# Fitting a helical minibinder to the loops of a cupin domain

The surface in question belongs to a cupin type-2 domain-containing protein from Pseudomonadota. It consists mostly of loops, across which a 92-residue minibinder lays two helices.

Target: MENQHTKFCLSCSRDAEFKPDQGKRAWLTVRDLGLNKATNGRYEAWISRANAIGGGTGRHYHNYDFQIMYVIKGWLKIYHDGKGEVIMEAGDFAYHPKGHIHEIIEYSEDIELFEACSPAGRHAIDV

Starting binder: MTEKQKRELARLAAQQDRIDKRLLAQFKKLQKEIRKVMKALKKAGGGETRAALEKELAELKRRFKRVNDDYYRETKVVQRKAERVRARAAAQ

In silico complex, binder last:
């Protein structure tokens, strides 16, 4: 039985479709990379672009075992608990451990982010 | 899944597409207004001119939040209906 196997997935940027985030952050559009389906909910990965300036997340954390973000393009101003406000620019990487309080405060109009988490289910717990 | 159930899911998908397009249009309009005010704030001194621009920006951000919250609410309605269709199909 293969119903517990993870599967190969490929997402080509030329076929990408960005749709508004259906959570509480509709100012982002999201390109799903197919990892949730391919791994039966073990992992999720996506690319985000802003569809409007003026958004932000408020202070929050996640109960993920694992969360990473990588800035592909543009910049974002982000609060990290214990470190304060920093600017992440293209090429910058962050790992967020379980319970890490953070907040996206501001971002460039051209922001593009790669994010991944485990388990799947892109969710946030506001503080 | 029955053909009736497939048609209902297709209608819900089309509804979600319209909700998505409305959100994007609303944000595009708001973004233009927010951009103008932010540019003016960079050039403003103090006093009544700056205070007026700050009040305008606050109002635009309140409208931004309402657009976002309405999208979330409308999307949840569509999602709940689709979940019910799929649950009925799975029980057959």
């Amino acid at each position: 039985m293969e119903n517990q196997h993870t599967k190969f997935c490929l997402s080509c940027s030329r076929d990408a479709e960005f749709k508004p985030d259906q959570g509480k952050r509709a100012w982002l559009t999201v390109r799903d990379l197919g990892l949730n389906k391919a791994t039966n909910g073990r992992y999720e990965a996506w690319i985000s672009r802003a569809n409007a300036i003026g958004g932000g997340t408020g202070r929050h954390y996640h109960n993920y075992d694992f969360q990473i973000m990588y800035v592909i393009k543009g910049w974002l101003k982000i609060y990290h608990d214990g470190k304060g406000e920093v600017i992440m620019e293209a090429g910058d990487f962050a790992y967020h451990p379980k319970g890490h309080i953070h907040e996206i405060i501001e971002y460039s109009e051209d922001i593009e982010l790669f994010e991944a988490c485990s388990p799947a289910g892109r969710h946030a717990i506001d503080v | 899944m029955t053909e009736k159930q497939k048609r209902e899911l297709a209608r819900l998908a089309a509804q979600q597409d319209r909700i998505d397009k409305r959100l994007l249009a609303q944000f595009k309009k708001l973004q233009k207004e927010i951009r103008k005010v932010m540019k003016a704030l960079k050039k403003a001194g103090g006093g009544e001119t700056r205070a007026a621009l700050e009040k305008e920006l606050a109002e635009l951000k309140r409208r931004f939040k309402r657009v976002n919250d309405d999208y979330y609410r409308e999307t949840k309605v569509v999602q709940r209906k689709a979940e019910r269709v799929r649950a009925r199909a799975a029980a057959q």

Helix 1 runs from the target's Pro20 past Asn51 and Ile53 to Glu109. Helix 2 covers the target's Gly54 and Gly55 and much of the loop from Pro20 to Trp27. None of these binders has been made or tested, so every structure and binding effect here is a prediction. Each step edits the incumbent, the best design so far, and is compared with it.

## Helix 1 and the neighbouring face of helix 2

How does p.Gln31Asp, in helix 1, alter the way the binder recognises the target? Predicted recognition improves, and this design becomes the incumbent. Gln31 touches the target's Ala52 and hydrogen-bonds to the backbone of Ile53. Aspartate keeps both interactions and also rests against Ile53, so the shorter side chain may fit more snugly. Elsewhere, the binder's Asn68 gains contact with target Trp27, while its Phe64 loses target Gly55.

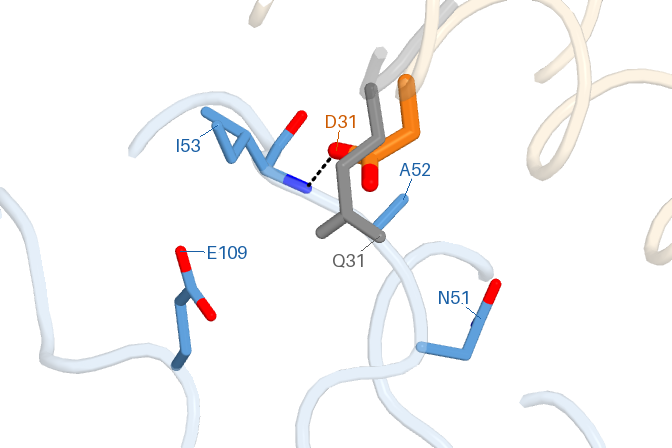
The p.Gln31Asp edit near the target's Ala52 and Ile53, with the old side chain gray, the new one orange and target residues blue. Throughout, dashed lines are the polar contacts of just the one model drawn; a bond that most other predictions lack is treated as absent in the text.

What verdict would you give p.Asp31Trp for binding the target? Strongly unfavourable: predicted binding drops sharply, and the incumbent stays. The binder can no longer be placed reliably, so there are no new contacts to read. A large indole probably cannot nestle against target Ala52 and Ile53 while preserving the backbone hydrogen bond.

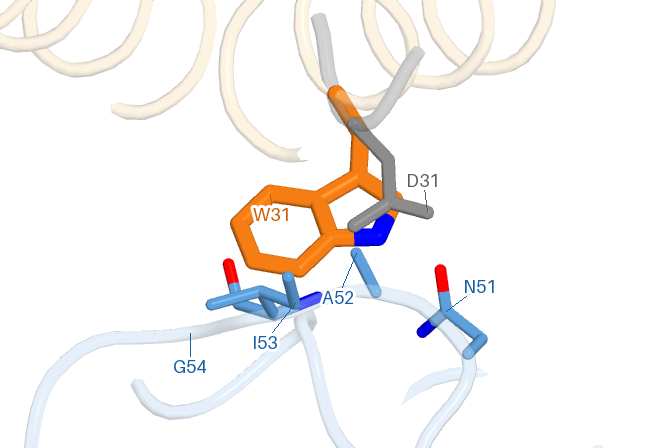
The p.Asp31Trp edit, overlaid on the earlier pose, near target Asn51 to Gly54.

Does p.Leu24Glu/p.Met38Glu/p.Thr75Ala/p.Gln79Ile do anything to binding at all? Yes, it is predicted to weaken it greatly, leaving no dependable complex. In helix 1, charge replaces Leu24, which meets target Pro20 and Asn51, and Met38, which has no steady partner. In helix 2, Thr75 shrinks beside target Gln22, and isoleucine cannot make Gln79's hydrogen bond to that residue. Any of these could contribute, and all are discarded.

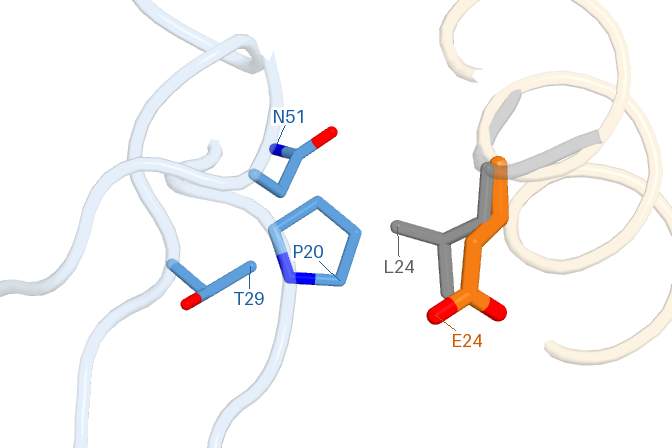
The p.Leu24Glu edit, overlaid on the earlier pose, near target Pro20, Thr29 and Asn51.

How does p.Arg35Tyr/p.Phe64Leu/p.Thr75Ile/p.Gln79Arg alter recognition? Predicted recognition becomes far worse, with the binder's position uncertain. Tyrosine cannot reproduce Arg35's salt bridge to target Glu109, and leucine lacks the flat ring that Phe64 lays against target Trp27, Ile53 and Gly54. Both binder residues that meet target Gln22 also change. The cost cannot be divided among the edits, and none is kept.

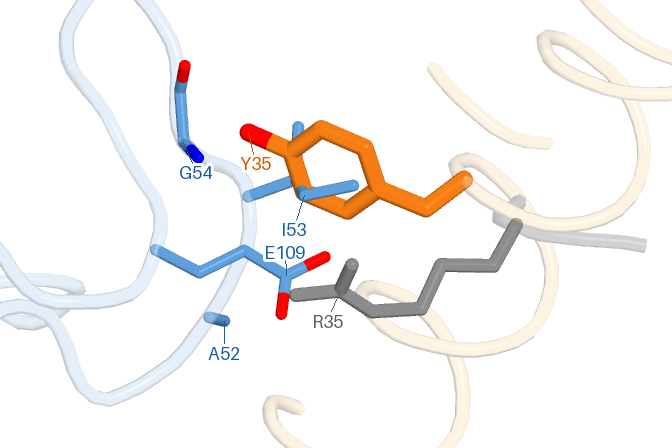
The p.Arg35Tyr edit, overlaid on the earlier pose, near target Ile53 and Glu109.

What verdict would you give p.Phe27Glu, in helix 1? Strongly unfavourable; predicted binding falls a long way. Phenylalanine covers the target's Ala26, Trp27 and Ala52. Glutamate instead hydrogen-bonds to target Asn51 and the Trp27 backbone, while the binder's Asn68 trades its backbone bond to target Lys24 for one to Trp27. The new bonds apparently do not repay the loss of nonpolar burial and the cost of stripping water from a carboxylate. Phe27 stays.

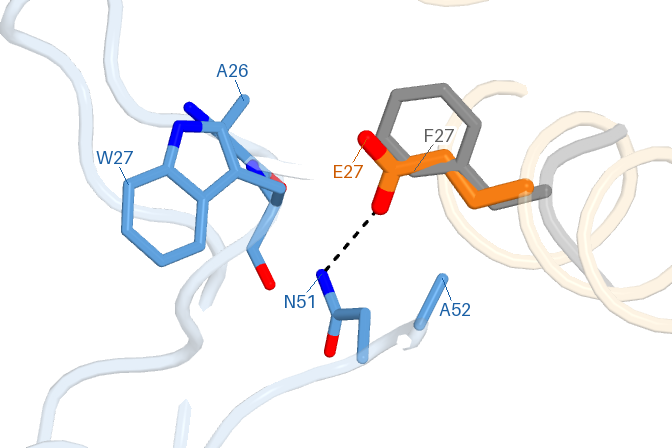
The p.Phe27Glu edit near target Ala26, Trp27, Asn51 and Ala52.

Does p.Gln16Phe, earlier in helix 1, do anything to binding? Yes, it weakens predicted binding severely and is rejected. Gln16 only grazes the target's Gln22, yet with phenylalanine no credible arrangement emerges. A rigid ring may crowd this polar edge, though so faint a contact explains little.

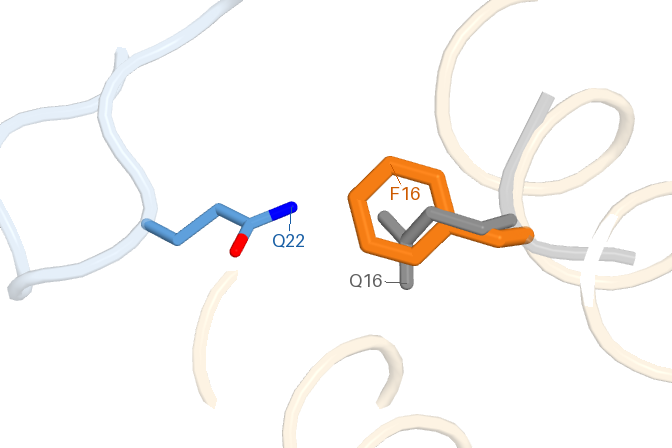
The p.Gln16Phe edit, overlaid on the earlier pose, near target Gln22.

## The two helices around the target's Trp27

How does p.Phe27Ala/p.Arg35Trp/p.Asn68Tyr/p.Tyr71Phe alter recognition? It is predicted to worsen greatly, and the docking becomes unreliable. The binder gives up Phe27's nonpolar cover, Arg35's salt bridge and the amide with which Asn68 bonds to the backbone of target Lys24 and Ala26. Tyr71, beside target Pro20 and Ala26, also loses its hydroxyl. With so much removed, no single edit can be blamed, and the incumbent stands.

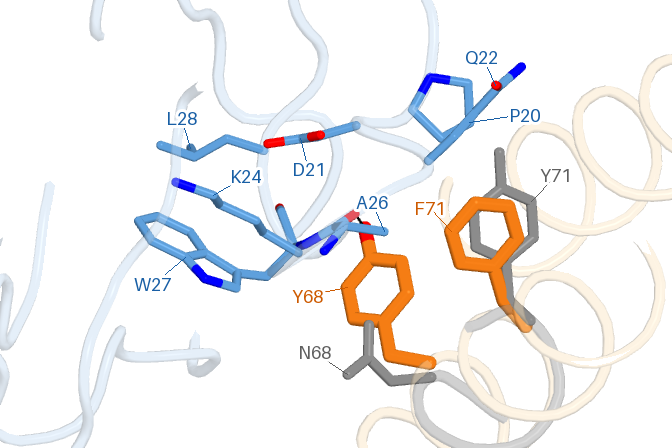
The p.Asn68Tyr/p.Tyr71Phe edits near target Pro20, Lys24, Ala26 and Trp27.

What verdict would you give p.Leu24Ser/p.Arg35Ile/p.Phe64Val/p.Asn68Leu? Strongly unfavourable for predicted binding, with no settled placement. Serine and valine offer less nonpolar surface than the binder's Leu24 and Phe64, and isoleucine cannot pair with target Glu109. Leucine resembles Asn68 in shape, but its side chain cannot hydrogen-bond to the target's backbone. These losses may add up, and the set is dropped.

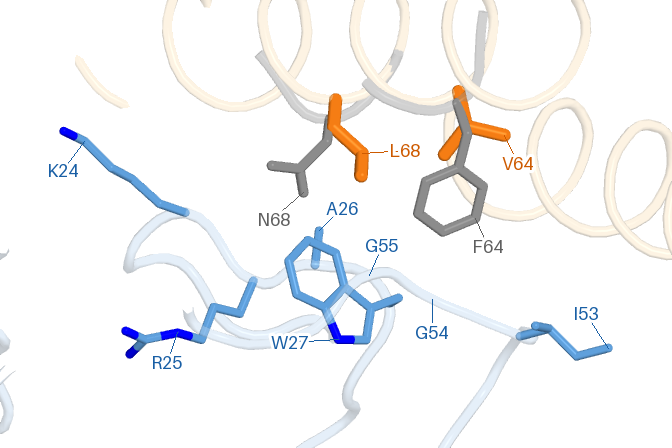
The p.Asn68Leu/p.Phe64Val edits, overlaid on the earlier pose, near target Lys24 to Trp27 and Ile53 to Gly55.

## Beside the target's Ala52 to Gly55

Does p.Asp31Glu do anything to binding at all? Yes, it weakens predicted binding, so Asp31 remains. Glutamate still touches target Ala52 and Ile53, but loses the backbone hydrogen bond and brings its negative charge close to target Glu109. Glutamine has a similar length and makes that bond, so the likely trouble is charge combined with reach.

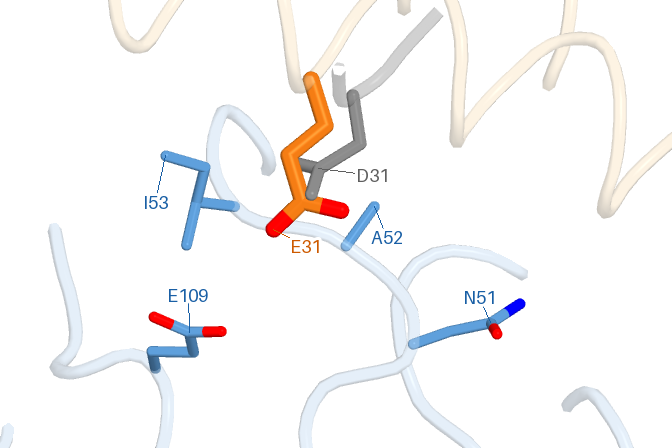
The p.Asp31Glu edit near target Ala52, Ile53 and Glu109.

How does p.Phe64Tyr, in helix 2, alter recognition? Predicted recognition improves, and Tyr64 joins Asp31 in the incumbent. The ring keeps target Gly54 but exchanges Trp27 and Ile53 for Ala52. The binder's Lys61 now reaches Gly54 too, while its Leu24 slips away from target Pro20. Glycine leaves backbone exposed, which may suit either flat ring. No hydrogen bond appears for the added hydroxyl, and the contacts do not clearly explain the gain.

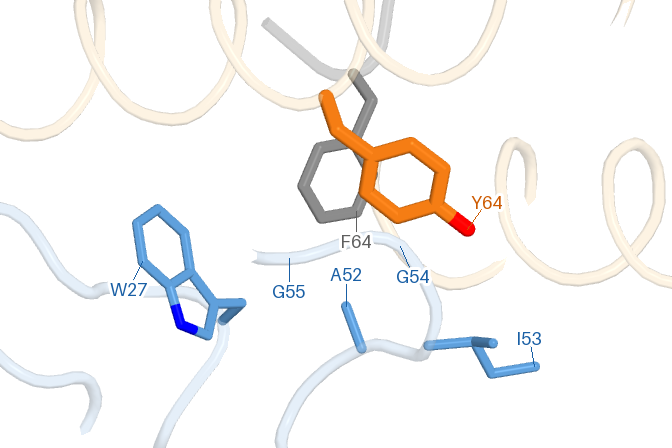
The p.Phe64Tyr edit near target Trp27 and Ala52 to Gly55.

## The Pro20 side and the binder's periphery

What verdict would you give p.Tyr71Phe on its own? Strongly unfavourable; predicted binding drops steeply, and no trustworthy complex remains. In this incumbent, helix 2's Tyr71 lies against target Pro20, Gln22 and Ala26. Only its hydroxyl is removed, which suggests that a polar tip matters here, although no hydrogen bond is seen to account for it. Tyr71 stays.

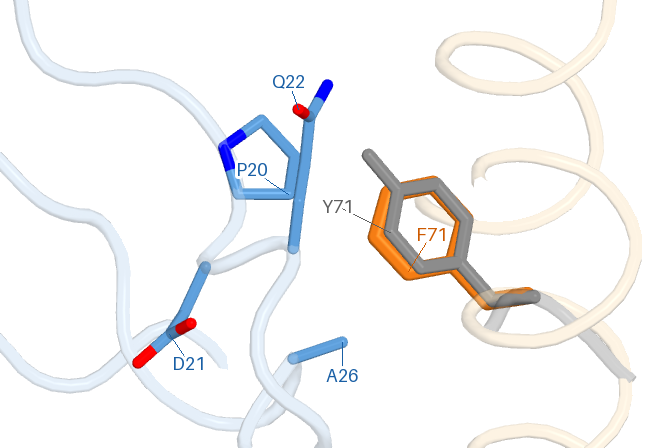
The p.Tyr71Phe edit, overlaid on the earlier pose, near target Pro20, Gln22 and Ala26.

Does p.Lys4Glu do anything to binding at all? Not really; it is predicted to be about neutral and is not carried forward. Near the start of helix 1, neither side chain has a steady target partner, which probably explains why reversing the charge matters so little.

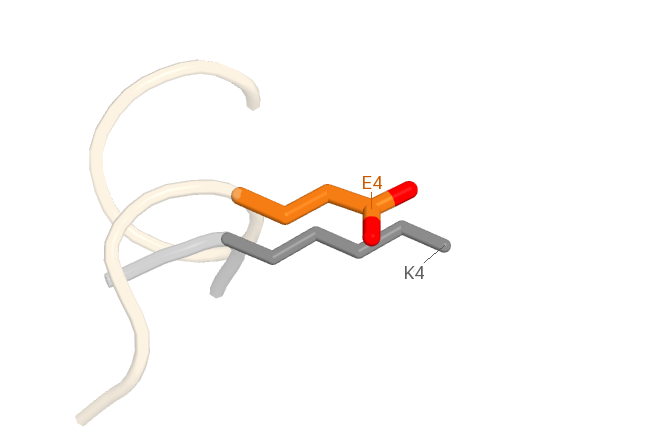
The p.Lys4Glu edit, with no target residue close enough to draw.

How does p.Asp20Tyr, in helix 1, alter recognition? Predicted recognition is far worse, so Asp20 stays. Aspartate rests against the target's Pro20. Aromatic rings often stack well on proline, yet this variant finds no convincing position on the target. The contacts offer no explanation, and the result speaks only for tyrosine in this particular incumbent.

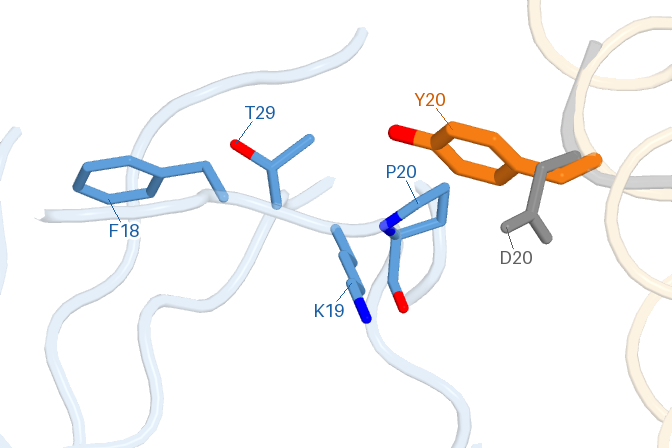
The p.Asp20Tyr edit, overlaid on the earlier pose, near target Phe18, Lys19 and Pro20.

What verdict would you give p.Tyr64Thr/p.Asn68Gln/p.Tyr71Arg/p.Tyr72Asp? Strongly unfavourable; predicted binding collapses along with confidence in the fit. Helix 2 loses the rings that meet target Ala52 and Gly54, the Pro20 loop and, in Tyr72's case, Lys24. The backbone-binding amide at binder position 68 also moves outward by one carbon. Remodelling so much of this face plausibly spoils its shape, but no edit is isolated and none is kept.

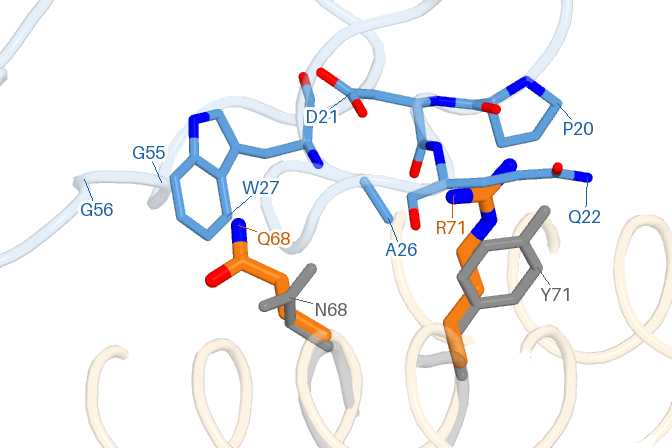
The p.Asn68Gln/p.Tyr71Arg edits, overlaid on the earlier pose, near target Pro20, Gln22, Ala26 and Trp27.

Does p.Asp20Glu do anything to binding? Yes, it greatly weakens predicted binding and is set aside. The charge is unchanged and the side chain grows by just one methylene, yet the binder's placement becomes doubtful. Aspartate's contact with target Pro20 does not reveal why so conservative an edit costs so much.

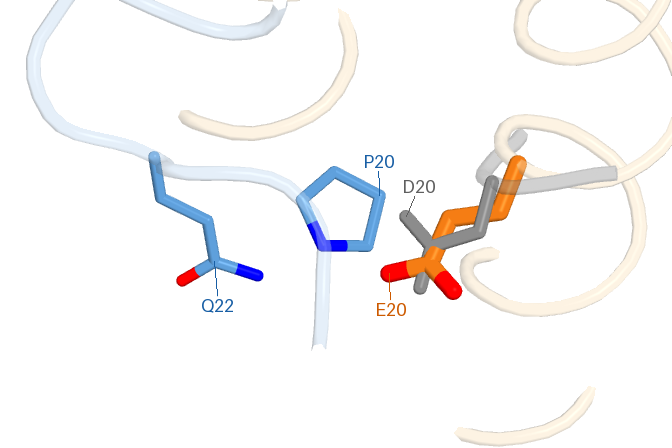
The p.Asp20Glu edit, overlaid on the earlier pose, near target Pro20 and Gln22.

## Along the target's Asn51 to Gly55 loop

How does p.Lys61Met, in helix 2, alter recognition? It is predicted to worsen sharply, with no reliable docking, so the lysine is retained. Lys61 leans on target Gly54. Methionine offers a similar flexible chain without the charge, hinting that the amino group is useful near this region's acidic residues. The incumbent shows no salt bridge from Lys61, however, so this is tentative.

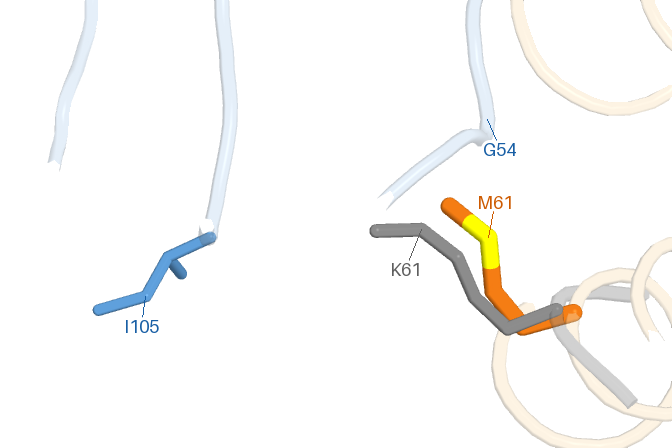
The p.Lys61Met edit, overlaid on the earlier pose, near target Gly54 and Ile105.

What verdict would you give p.Leu24Gln, in helix 1? Strongly unfavourable; predicted binding falls steeply, and the incumbent holds. Leu24 now only brushes target Asn51, yet glutamine leaves the complex ill-defined. That light contact hardly explains the loss. A need for nonpolar character would fit, since glutamate and serine here also belong to poorly predicted variants, albeit alongside other edits.

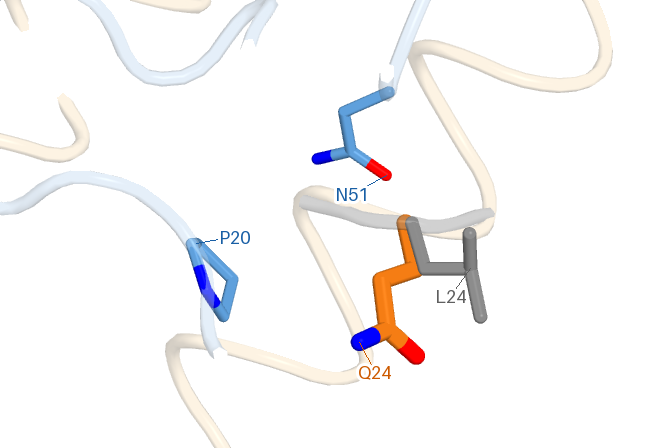
The p.Leu24Gln edit, overlaid on the earlier pose, near target Pro20 and Asn51.

Does p.Asp20Tyr/p.Asp31Gln/p.Lys55Ala/p.Tyr64Phe do anything to binding at all? Yes, it strengthens predicted binding and becomes the incumbent. Tyr20 keeps contact with target Pro20 and adds a hydrogen bond to Asn51. The restored Gln31 holds the backbone bond to target Ile53, and the restored Phe64 spreads across target Trp27 and Ala52 to Gly55. Binder position 55, in helix 2, has no steady target contact before or after.

Elsewhere, the binder's Lys61 leaves target Gly54 for a salt bridge with Glu106, and its Leu24 settles against target Asn51. No edit can take sole credit. Since p.Asp20Tyr alone is predicted to be very damaging, its effect appears to depend on the accompanying edits.

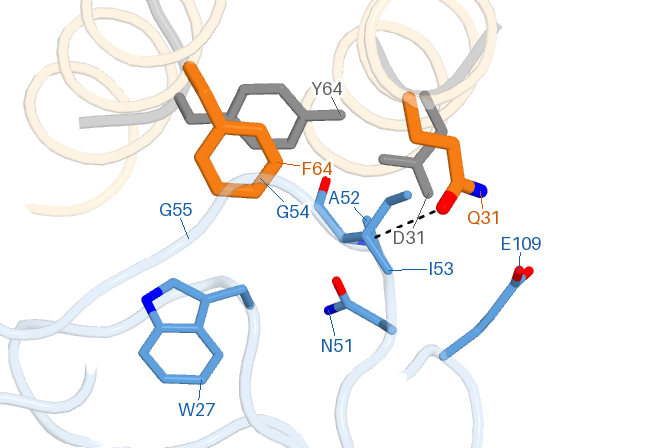
The p.Tyr64Phe/p.Asp31Gln edits near target Trp27, Asn51 to Gly55 and Glu109.

## What this surface asks of a binder

This last incumbent is the best design overall, with a confidently modelled interface and far better predicted binding than the start. With binder positions 31 and 64 back to their original residues, it differs from the start only by p.Asp20Tyr/p.Lys55Ala.

Final binder: MTEKQKRELARLAAQQDRIYKRLLAQFKKLQKEIRKVMKALKKAGGGETRAALEAELAELKRRFKRVNDDYYRETKVVQRKAERVRARAAAQ

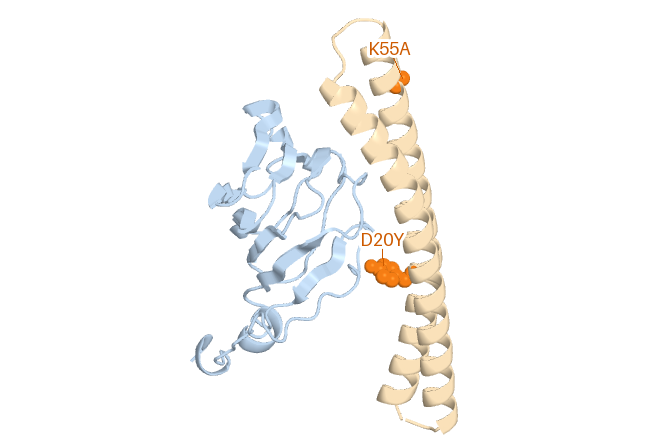
The final complex, with the target pale blue, the binder pale orange and side chains that differ from the start as orange spheres.

The predictions favour an aromatic centre: binder Phe27 over target Ala26, Trp27 and Ala52, and phenylalanine or tyrosine at binder position 64 against target Gly54. Around it, they favour aspartate or glutamine at binder position 31 to bond with the target's Ile53 backbone, leucine at 24 and tyrosine at 71. Tyrosine at binder position 20 reaches target Pro20 and Asn51, but is favoured only in the company of Gln31, Ala55 and Phe64.

The best model also pairs binder Lys61 with target Glu106 and binder Arg35 with target Glu109. The binder's Asn68 bonds to the backbone of target Lys24 and Ala26, its Tyr72 covers target Gly23 and Lys24, and its Gln79 bonds to target Gln22. Of these binder residues, only Lys61 is edited alone, so the case for the others is less direct.

On the binder, the predictions argue against glutamate at 20, 27 or 31, tryptophan at 31, phenylalanine at 16 or 71, glutamine at 24 and methionine at 61. They also favour judging every edit in its own sequence context, because the same side chain can appear in both a poor design and the best one.